The antibody covered a mostly helical surface of a bacterial DUF1330 domain-containing protein, running from a polar patch across exposed prolines to a hydrophobic patch.

Target sequence: MSAYIIADTHITNPQIYDEYKRQVAPLIAKFGGRFLVRGGHHELLEGSLPVQRLVVIEFPSMQVLKDWYHSPEYAPLLAMRQPAATDHLIAVEGC

Starting Fv: VH: EVKLQESGPGLVAPSQSLSITCTVSGFSDTYSSDNWVRQPPGKGLEWLGMIFESGITFYNSALKSRLSISKDNSKSQVFLKMNSLQTDDTARYYCARMEYDGIVSAFDYWGQGTSVTVSS VL: DIELTQSPASLAVSLGQRATISCRASKSLSFFGITFLFWYQQKPGQPPKLLIYLASKRASGVPDRFWGSGSGTDFTLNIHPVEEEDAATYYCQHNLYTPYTFGAGTKLEIK

Backbone model:
């Protein structure tokens, strides 16, 4: 059962965040993850949903998703991301 | 309270293999990894490797060719196997658990360790 | 591999005095405001016990007389006032990149 990172990202330092994007992509791929949405254009169809940059990443399972998030390889990248953006992240199981 | 207990063979001949079991008891719903750390008599601590909840492993590169870490979730057990033992592998072997609260991880829980002597 | 160099290798301190233990890393352990440095206490015949996480934060149940400081490559553990039960070996440890490594330890004795 696949699992998903869904994130809303408000970039505050574009130079550092660009480097984060470059480094995190191969790590996500190493864990079997793939980007389904990576800052693509979005449109509000109903209600209110104040998001800026949406990211959706599919992983083979919730377990693999958590292994990536807690990996020693991701820890320094997470540290890099924190001053470069304000993020809201959730992990959710698919169907 | 998470508790860890190691069990192993005590004495092993050179060139043989070592197998140590870490039995984990107690409750925690925090994501964790289980780690092996050894301490030769009168010396410091050496991290050997770790296993995540999914079974993904990371090893100390200096020892990687001789190490295997595995687990049996149904028995709450973590296993260390080390091949081609030499006398300088004589040490107390600990299992230690890291719990992850956000980005922070530390060896929060340790077993008492099990002594392994490599001798003819 | 990141090497951690502790000094001194041993020290003897009278009750009530301050003990200061140094740890120097071969590479910065501070990365975008996070410092991946930890201190452990190990008493004879016992496993290590976590004292300080993230260079300066005390673990649960650790008395105020223990405190850590430092960033980058240079770190200290301070114990003041030193009590009899503090006789132990103290290790710094990092987990920024694998392999995770420990310092060689500093043995504290009570005069």
């Amino acid at each position: 059962m696949s699992a998903y990172i869904i994130a809303d990202t408000h970039i505050t330092n574009p130079q550092i965040y660009d480097e984060y994007k470059r480094q995190v992509a191969p790590l996500i791929a190493k864990f079997g993850g793939r980007f389904l949405v990576r800052g693509g254009h979005h449109e509000l169809l109903e209600g209110s949903l104040p998001v800026q940059r949406l990211v959706v990443i599919e992983f083979p399972s919730m377990q693999v998703l958590k292994d990536w998030y807690h990996s020693p390889e991701y820890a320094p990248l997470l540290a890099m991301r924190q001053p470069a953006a304000t993020d809201h992240l959730i992990a959710v199981e698919g169907c | 309270e998470v508790k860890l207990q190691e069990s192993g063979p005590g004495l092993v001949a050179p060139s043989q293999s070592l197998s140590i079991t870490c039995t984990v008891s107690g409750f925690s719903d925090t994501y964790s990894s289980d780690n092996w750390v050894r301490q030769p008599p009168g010396k410091g601590l050496e991290w050997l490797g770790m296993i995540f909840e999914s079974g993904i492993t990371f090893y100390n590169s200096a020892l990687k060719s001789r190490l295997s870490i595995s687990k049996d979730n149904s028995k709450s057990q973590v296993f260390l196997k080390m091949n081609s033992l030499q006398t300088d592998d004589t040490a107390r072997y600990y299992c230690a658990r890291m719990e992850y609260d956000g980005i922070v991880s530390a060896f929060d829980y340790w077993g008492q360790g099990t002594s392994v002597t490599v001798s003819s | 591999d990141i090497e951690l160099t502790q000094s001194p290798a041993s020290l003897a301190v009278s009750l009530g005095q301050r003990a200061t233990i140094s740890c120097r890393a071969s590479k910065s352990l501070s990365f975008f405001g996070i410092t991946f440095l930890f201190w452990y206490q190990q008493k004879p015949g016992q496993p290590p016990k976590l004292l300080i996480y993230l260079a300066s934060k005390r673990a649960s149940g650790v008395p105020d007389r223990f405190w850590g400081s430092g960033s980058g490559t240079d770190f200290t553990l301070n114990i003041h006032p030193v009590e009899e039960e503090d006789a132990a070996t103290y290790y710094c440890q990092h987990n920024l990149y694998t392999p995770y490594t420990f310092g060689a330890g500093t043995k504290l004795e009570i005069k």

The heavy chain (HC) sat mainly over target D67, H70 and P72, and the light chain (LC) continued from P72 to P83. Residues without an HC or LC prefix belong to the target, and numbering is sequential along each chain. Every structure and binding outcome here was predicted, and nothing was measured.

## Design 1

HC F52->M replaced a CDR-H2 ring that lay against D67, H70, S71 and P72. In terms of predicted binding, it was a large improvement over the start and became the working design.

Methionine kept those contacts, while HC S54 gained a backbone hydrogen bond to D67 and HC I56 lost touch with D67. The flexible side chain probably let the loop settle better.

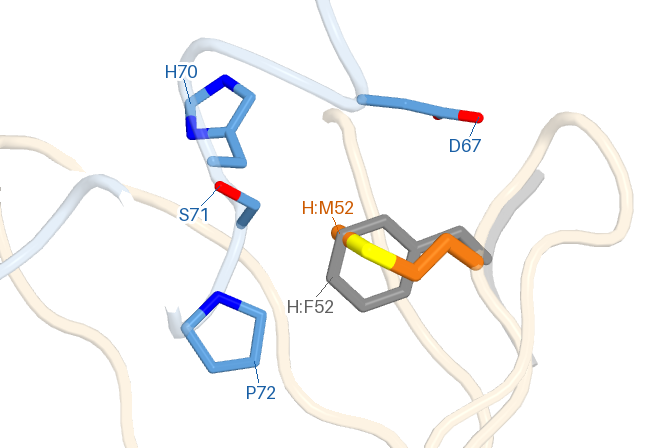
HC F52->M beside D67, H70, S71 and P72, with the old side chain gray, the new one orange and target residues blue. Each close-up shows one of several predicted models, with close polar atoms joined by dashes; the text counts only contacts that most of the models share.

## Design 2

HC I56->F/HC F58->Y changed residues resting, respectively, on target F31 and on P72 and E73. Swapping them in left a stronger predicted binder, and both were carried forward.

HC F56 reached D67 as well as target F31, HC Y58 hydrogen-bonded to E73, and the HC E53 backbone bonded to D67. The larger ring, the new hydroxyl or both may have helped.

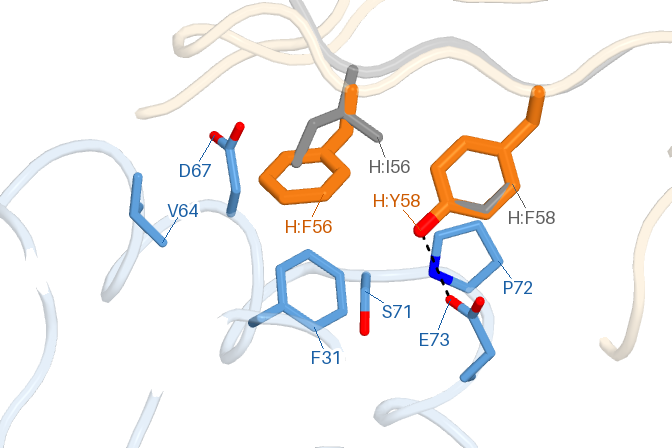
HC I56->F/HC F58->Y near target F31, D67, P72 and E73.

## Design 3

Next came HC Y31->Q/HC G55->H/HC F56->Y/LC Y100->W. HC Y31 had contacted K66 and H70 and hydrogen-bonded to D67, while HC G55 grazed D67. HC F56 had covered target F31 and D67, and LC Y100 met P72. I'd call the set neutral for predicted binding, and it was not kept.

HC Q31 preserved the D67 bond and LC W100 still met P72, which may explain the tolerance. HC H55 made no lasting contact, and HC Y56 retained only target F31.

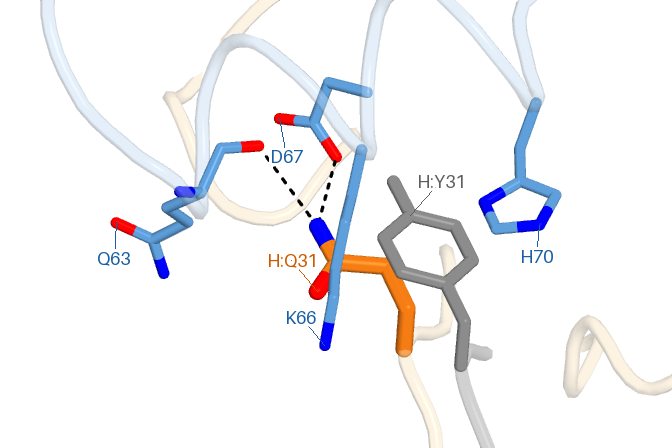
HC Y31->Q with Q63, K66, D67 and H70.

## Design 4

HC E53->Y/HC Y58->W/HC I103->A/LC T98->F altered, in order, a backbone partner of D67 and side chains touching P72 and E73, L78 and A79, and P72. The variant was predicted to be strongly affinity-lowering and was dropped.

It could not be placed reliably on the target. Crowding around P72 is plausible, but no single mutation can be blamed.

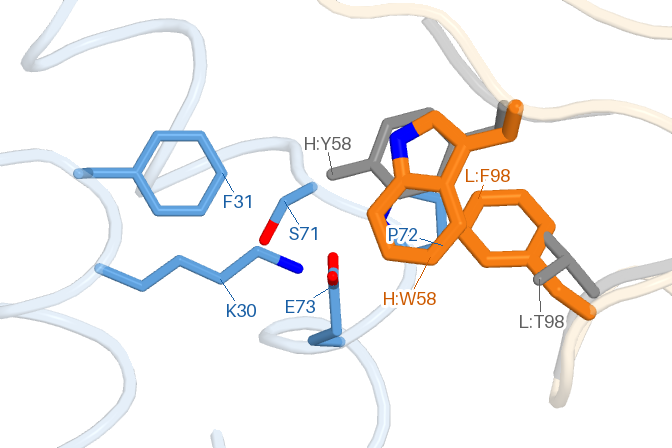
HC Y58->W/LC T98->F overlaid on the earlier pose near S71, P72 and E73.

## Design 5

Before HC F56->L/HC G102->N/LC F32->Y/LC Y97->F, HC F56 touched target F31 and D67, and HC G102 brushed H70. LC F32 spanned I16, A79, M80 and P83, and LC Y97 met P76. Think of the set as neutral for modelled binding; the working design stood.

Both new LC rings kept their predecessors' contacts, suggesting that a hydroxyl mattered little at either site. HC L56 held only target F31, and HC N102 found no steady partner.

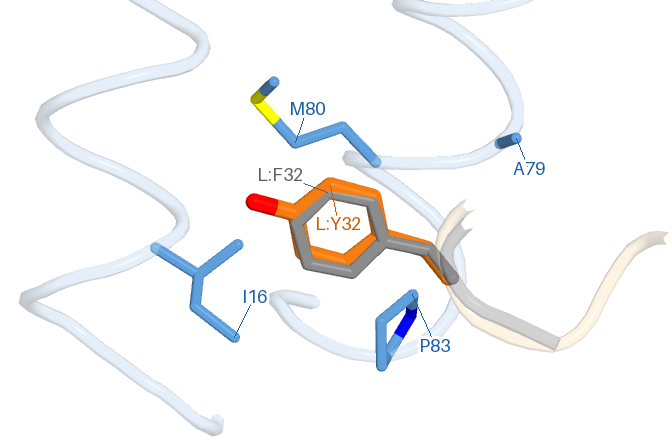
LC F32->Y against I16, A79, M80 and P83.

## Design 6

HC Y31->F/LC F31->W changed the tyrosine bonded to D67 and a ring lying on P76 and M80. For predicted binding, this was a large step backward and was discarded.

No trustworthy complex emerged. Phenylalanine lacks the hydroxyl needed for the D67 bond, and tryptophan may have been too bulky, but these effects were not separated.

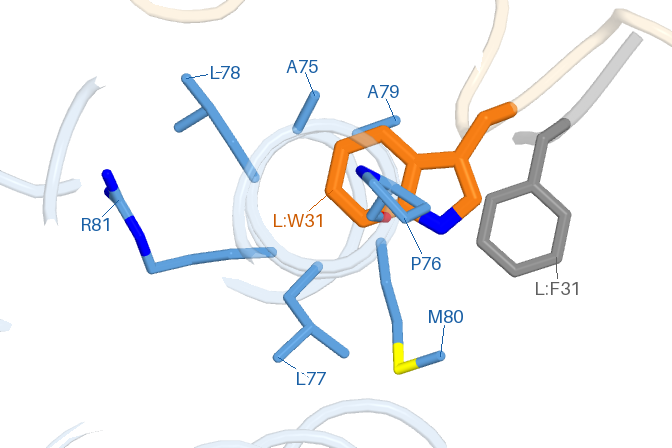
LC F31->W overlaid on the earlier pose near P76, A79 and M80.

## Design 7

HC Y31->S/HC S54->Y/HC G102->I/LC T98->W replaced side chains hydrogen-bonded to D67 (HC Y31 and HC S54), the glycine skimming H70 and the threonine on P72. The swaps left a much weaker predicted binder and were not kept.

HC S31 only grazed K66 and H70, and HC Y54 bonded to D67 through its backbone alone. HC I102 had no stable contact, while LC W98 added E73. Losing the side-chain bonds to D67 probably contributed.

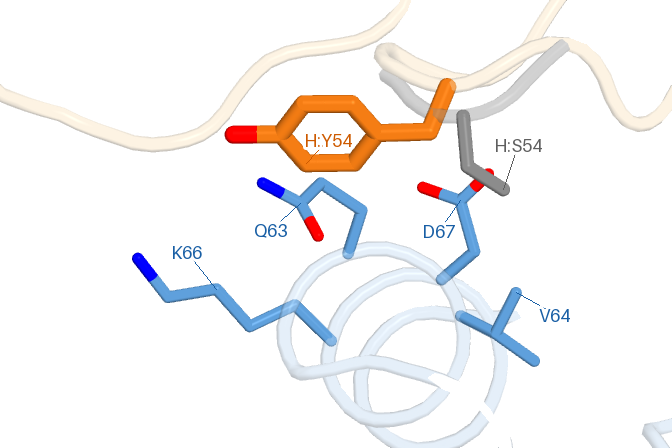
HC S54->Y with Q63, V64, K66 and D67.

## Design 8

LC F32->I/LC Y97->H changed the ring spanning I16, A79, M80 and P83 and the tyrosine on P76. I'd call the pair a big loser for predicted binding, so the working design stayed.

LC I32 reached only A79 and P83, LC H97 came off P76, and LC F31 lost M80. Isoleucine was probably too small to cover this broad hydrophobic patch.

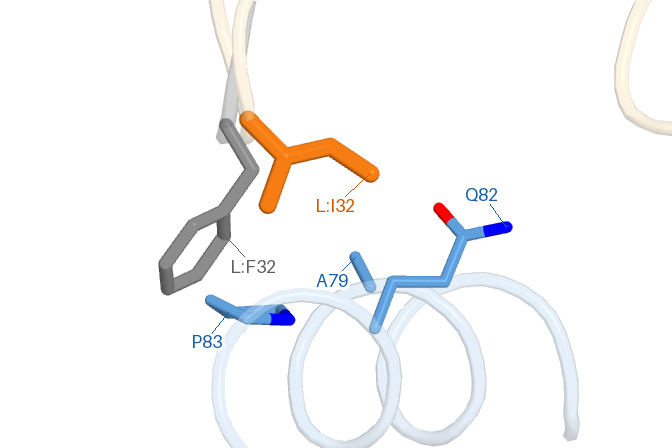
LC F32->I near A79, Q82 and P83, with the old binder overlaid on the new pose.

## Design 9

HC Y100->H exchanged a CDR-H3 ring resting on H70. It was predicted to be affinity-preserving and was not adopted.

Histidine kept that packing and hydrogen-bonded to the H70 backbone. The bond may simply have offset the cost of removing water from a polar ring.

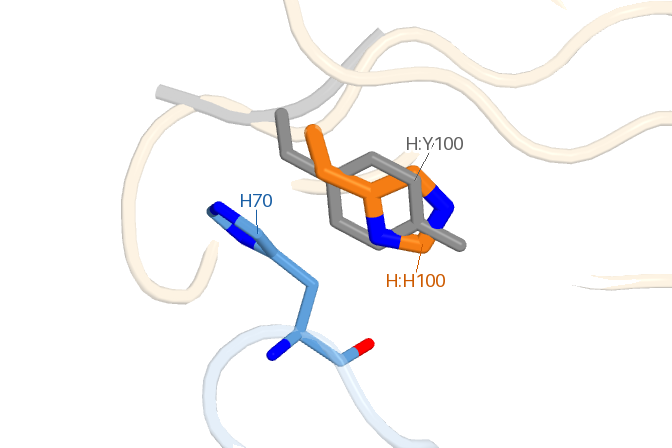
HC Y100->H beside H70.

## Design 10

HC G102->S/HC I103->M/LC I34->Y/LC T98->W involved the glycine near H70, isoleucines on A79 (HC I103 also met L78) and the threonine on P72. Think of it as a major downgrade to expected binding; it was set aside.

The bound arrangement was uncertain, so overcrowding by the larger side chains is only a guess.

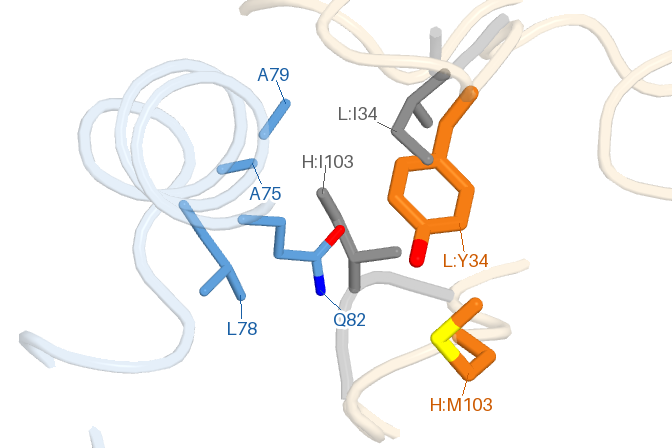
HC I103->M/LC I34->Y overlaid on the earlier pose near A75, L78, A79 and Q82.

## Design 11

HC I103->E/LC I34->P replaced those same isoleucines over L78 and A79. In predicted binding it was a step backward, and it was dropped.

LC P34 still touched A79, but HC E103 made no steady contact. A carboxylate probably suited this nonpolar surface poorly, though proline could also have strained CDR-L1.

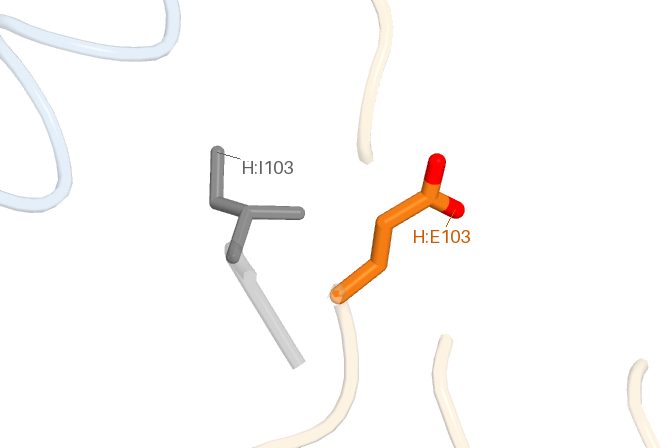
HC I103->E, with the old binder overlaid on the new pose and no target residue close enough to draw.

## Design 12

HC S54->I/HC Y58->I changed the serine contacting Q63, V64 and D67 and the tyrosine contacting P72 and E73. Swapping these in gave a far weaker predicted binder, which was not retained.

No dependable pose was found. Isoleucine cannot supply the side-chain hydrogen bonds to D67 or E73, a likely part of the cost.

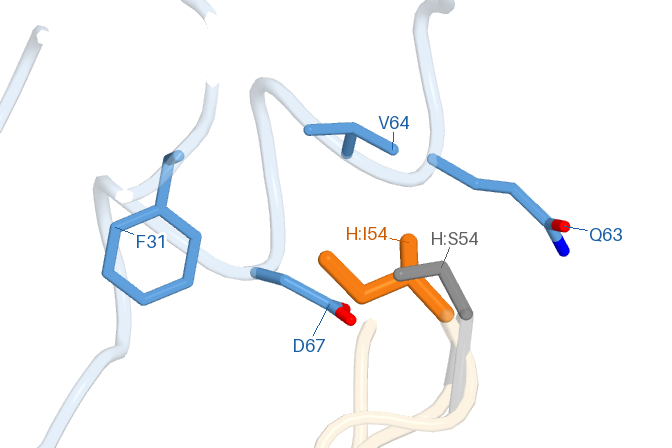
HC S54->I overlaid on the earlier pose near target F31, Q63, V64 and D67.

## Design 13

HC M52->F/HC E53->K/HC Y58->F/HC G102->E restored the starting residues at positions facing D67 and H70 (HC M52) and P72 and E73 (HC Y58). It also changed a backbone partner of D67 and the glycine beside H70. I'd call it a heavy loser for computed binding, and it was discarded.

Its contacts could not be reliably modelled. Undoing the helpful methionine probably hurt, and the charge changes may have added to that.

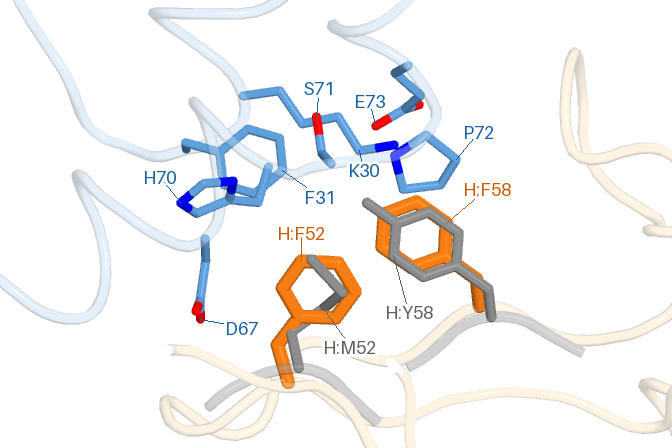
HC M52->F/HC Y58->F near D67, H70, P72 and E73.

## Design 14

Before HC E99->L/HC Y100->H/LC F32->Y/LC Y97->Q, HC E99 had no steady target contact. HC Y100 lay on H70, LC F32 on the hydrophobic patch and LC Y97 on P76. The variant was predicted to be affinity-enhancing and became the working design.

HC H100 bonded to the H70 backbone and LC Y32 kept the patch covered, while HC L99 and LC Q97 had no lasting target contacts. Since the histidine alone had been neutral, the contacts do not explain the gain.

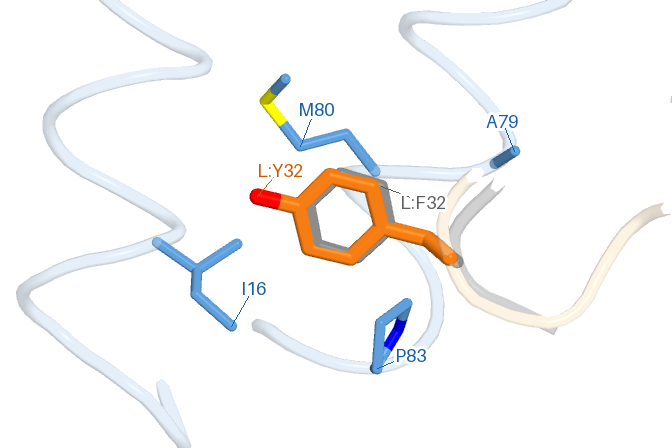
LC F32->Y beside I16, A79, M80 and P83.

## Design 15

LC Y100->F removed the hydroxyl from a ring on P72. Think of it as a neutral mutation for predicted binding; it was not kept.

Phenylalanine still met P72, as tryptophan had, suggesting that the ring supplied the contact.

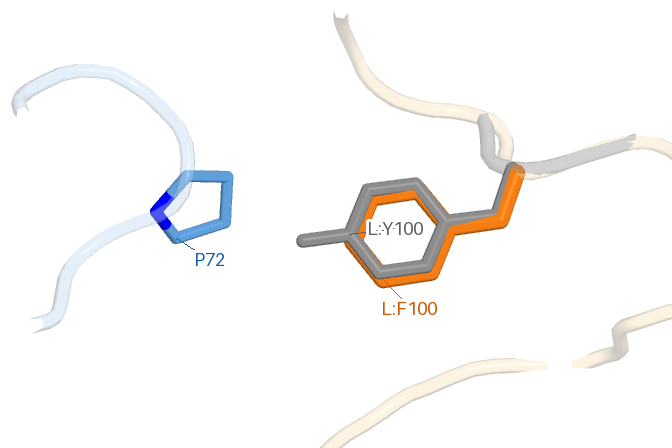
LC Y100->F beside P72.

## What the predictions favor

Design 14 was the best overall and was predicted to bind far better than the start. It carried HC F52->M/HC I56->F/HC F58->Y/HC E99->L/HC Y100->H and LC F32->Y/LC Y97->Q.

Final Fv: VH: EVKLQESGPGLVAPSQSLSITCTVSGFSDTYSSDNWVRQPPGKGLEWLGMIMESGFTYYNSALKSRLSISKDNSKSQVFLKMNSLQTDDTARYYCARMLHDGIVSAFDYWGQGTSVTVSS VL: DIELTQSPASLAVSLGQRATISCRASKSLSFYGITFLFWYQQKPGQPPKLLIYLASKRASGVPDRFWGSGSGTDFTLNIHPVEEEDAATYYCQHNLQTPYTFGAGTKLEIK

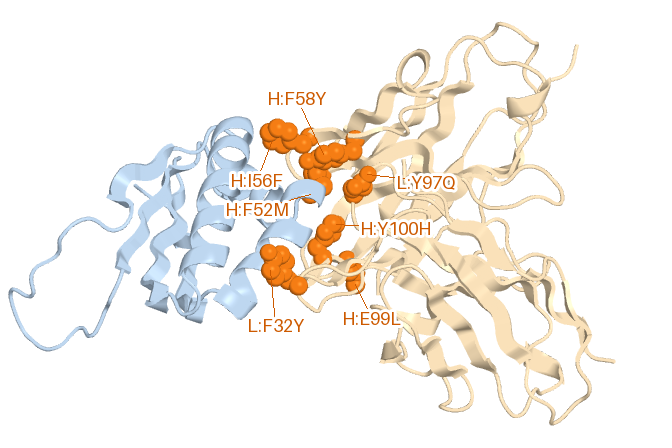
The final complex, with the target pale blue, the binder pale orange and side chains changed from the start as orange spheres.

At the polar end, the predictions favor hydrogen-bond donors for D67 (HC Y31 and HC S54) and E73 (HC Y58), with flexible HC M52 and hydrophobic HC F56 alongside. Tyrosine or histidine at HC 100 suited H70, and an aromatic at LC 100 suited P72. At the hydrophobic end, they favor phenylalanine or tyrosine at LC 32, supported by LC F31, LC I34 and HC I103.

The warnings come from combined mutations and are less certain. The predictions argue against removing the donors to D67, shrinking the ring at LC 32, putting charge at HC 103, or adding a bulky aromatic at LC 98.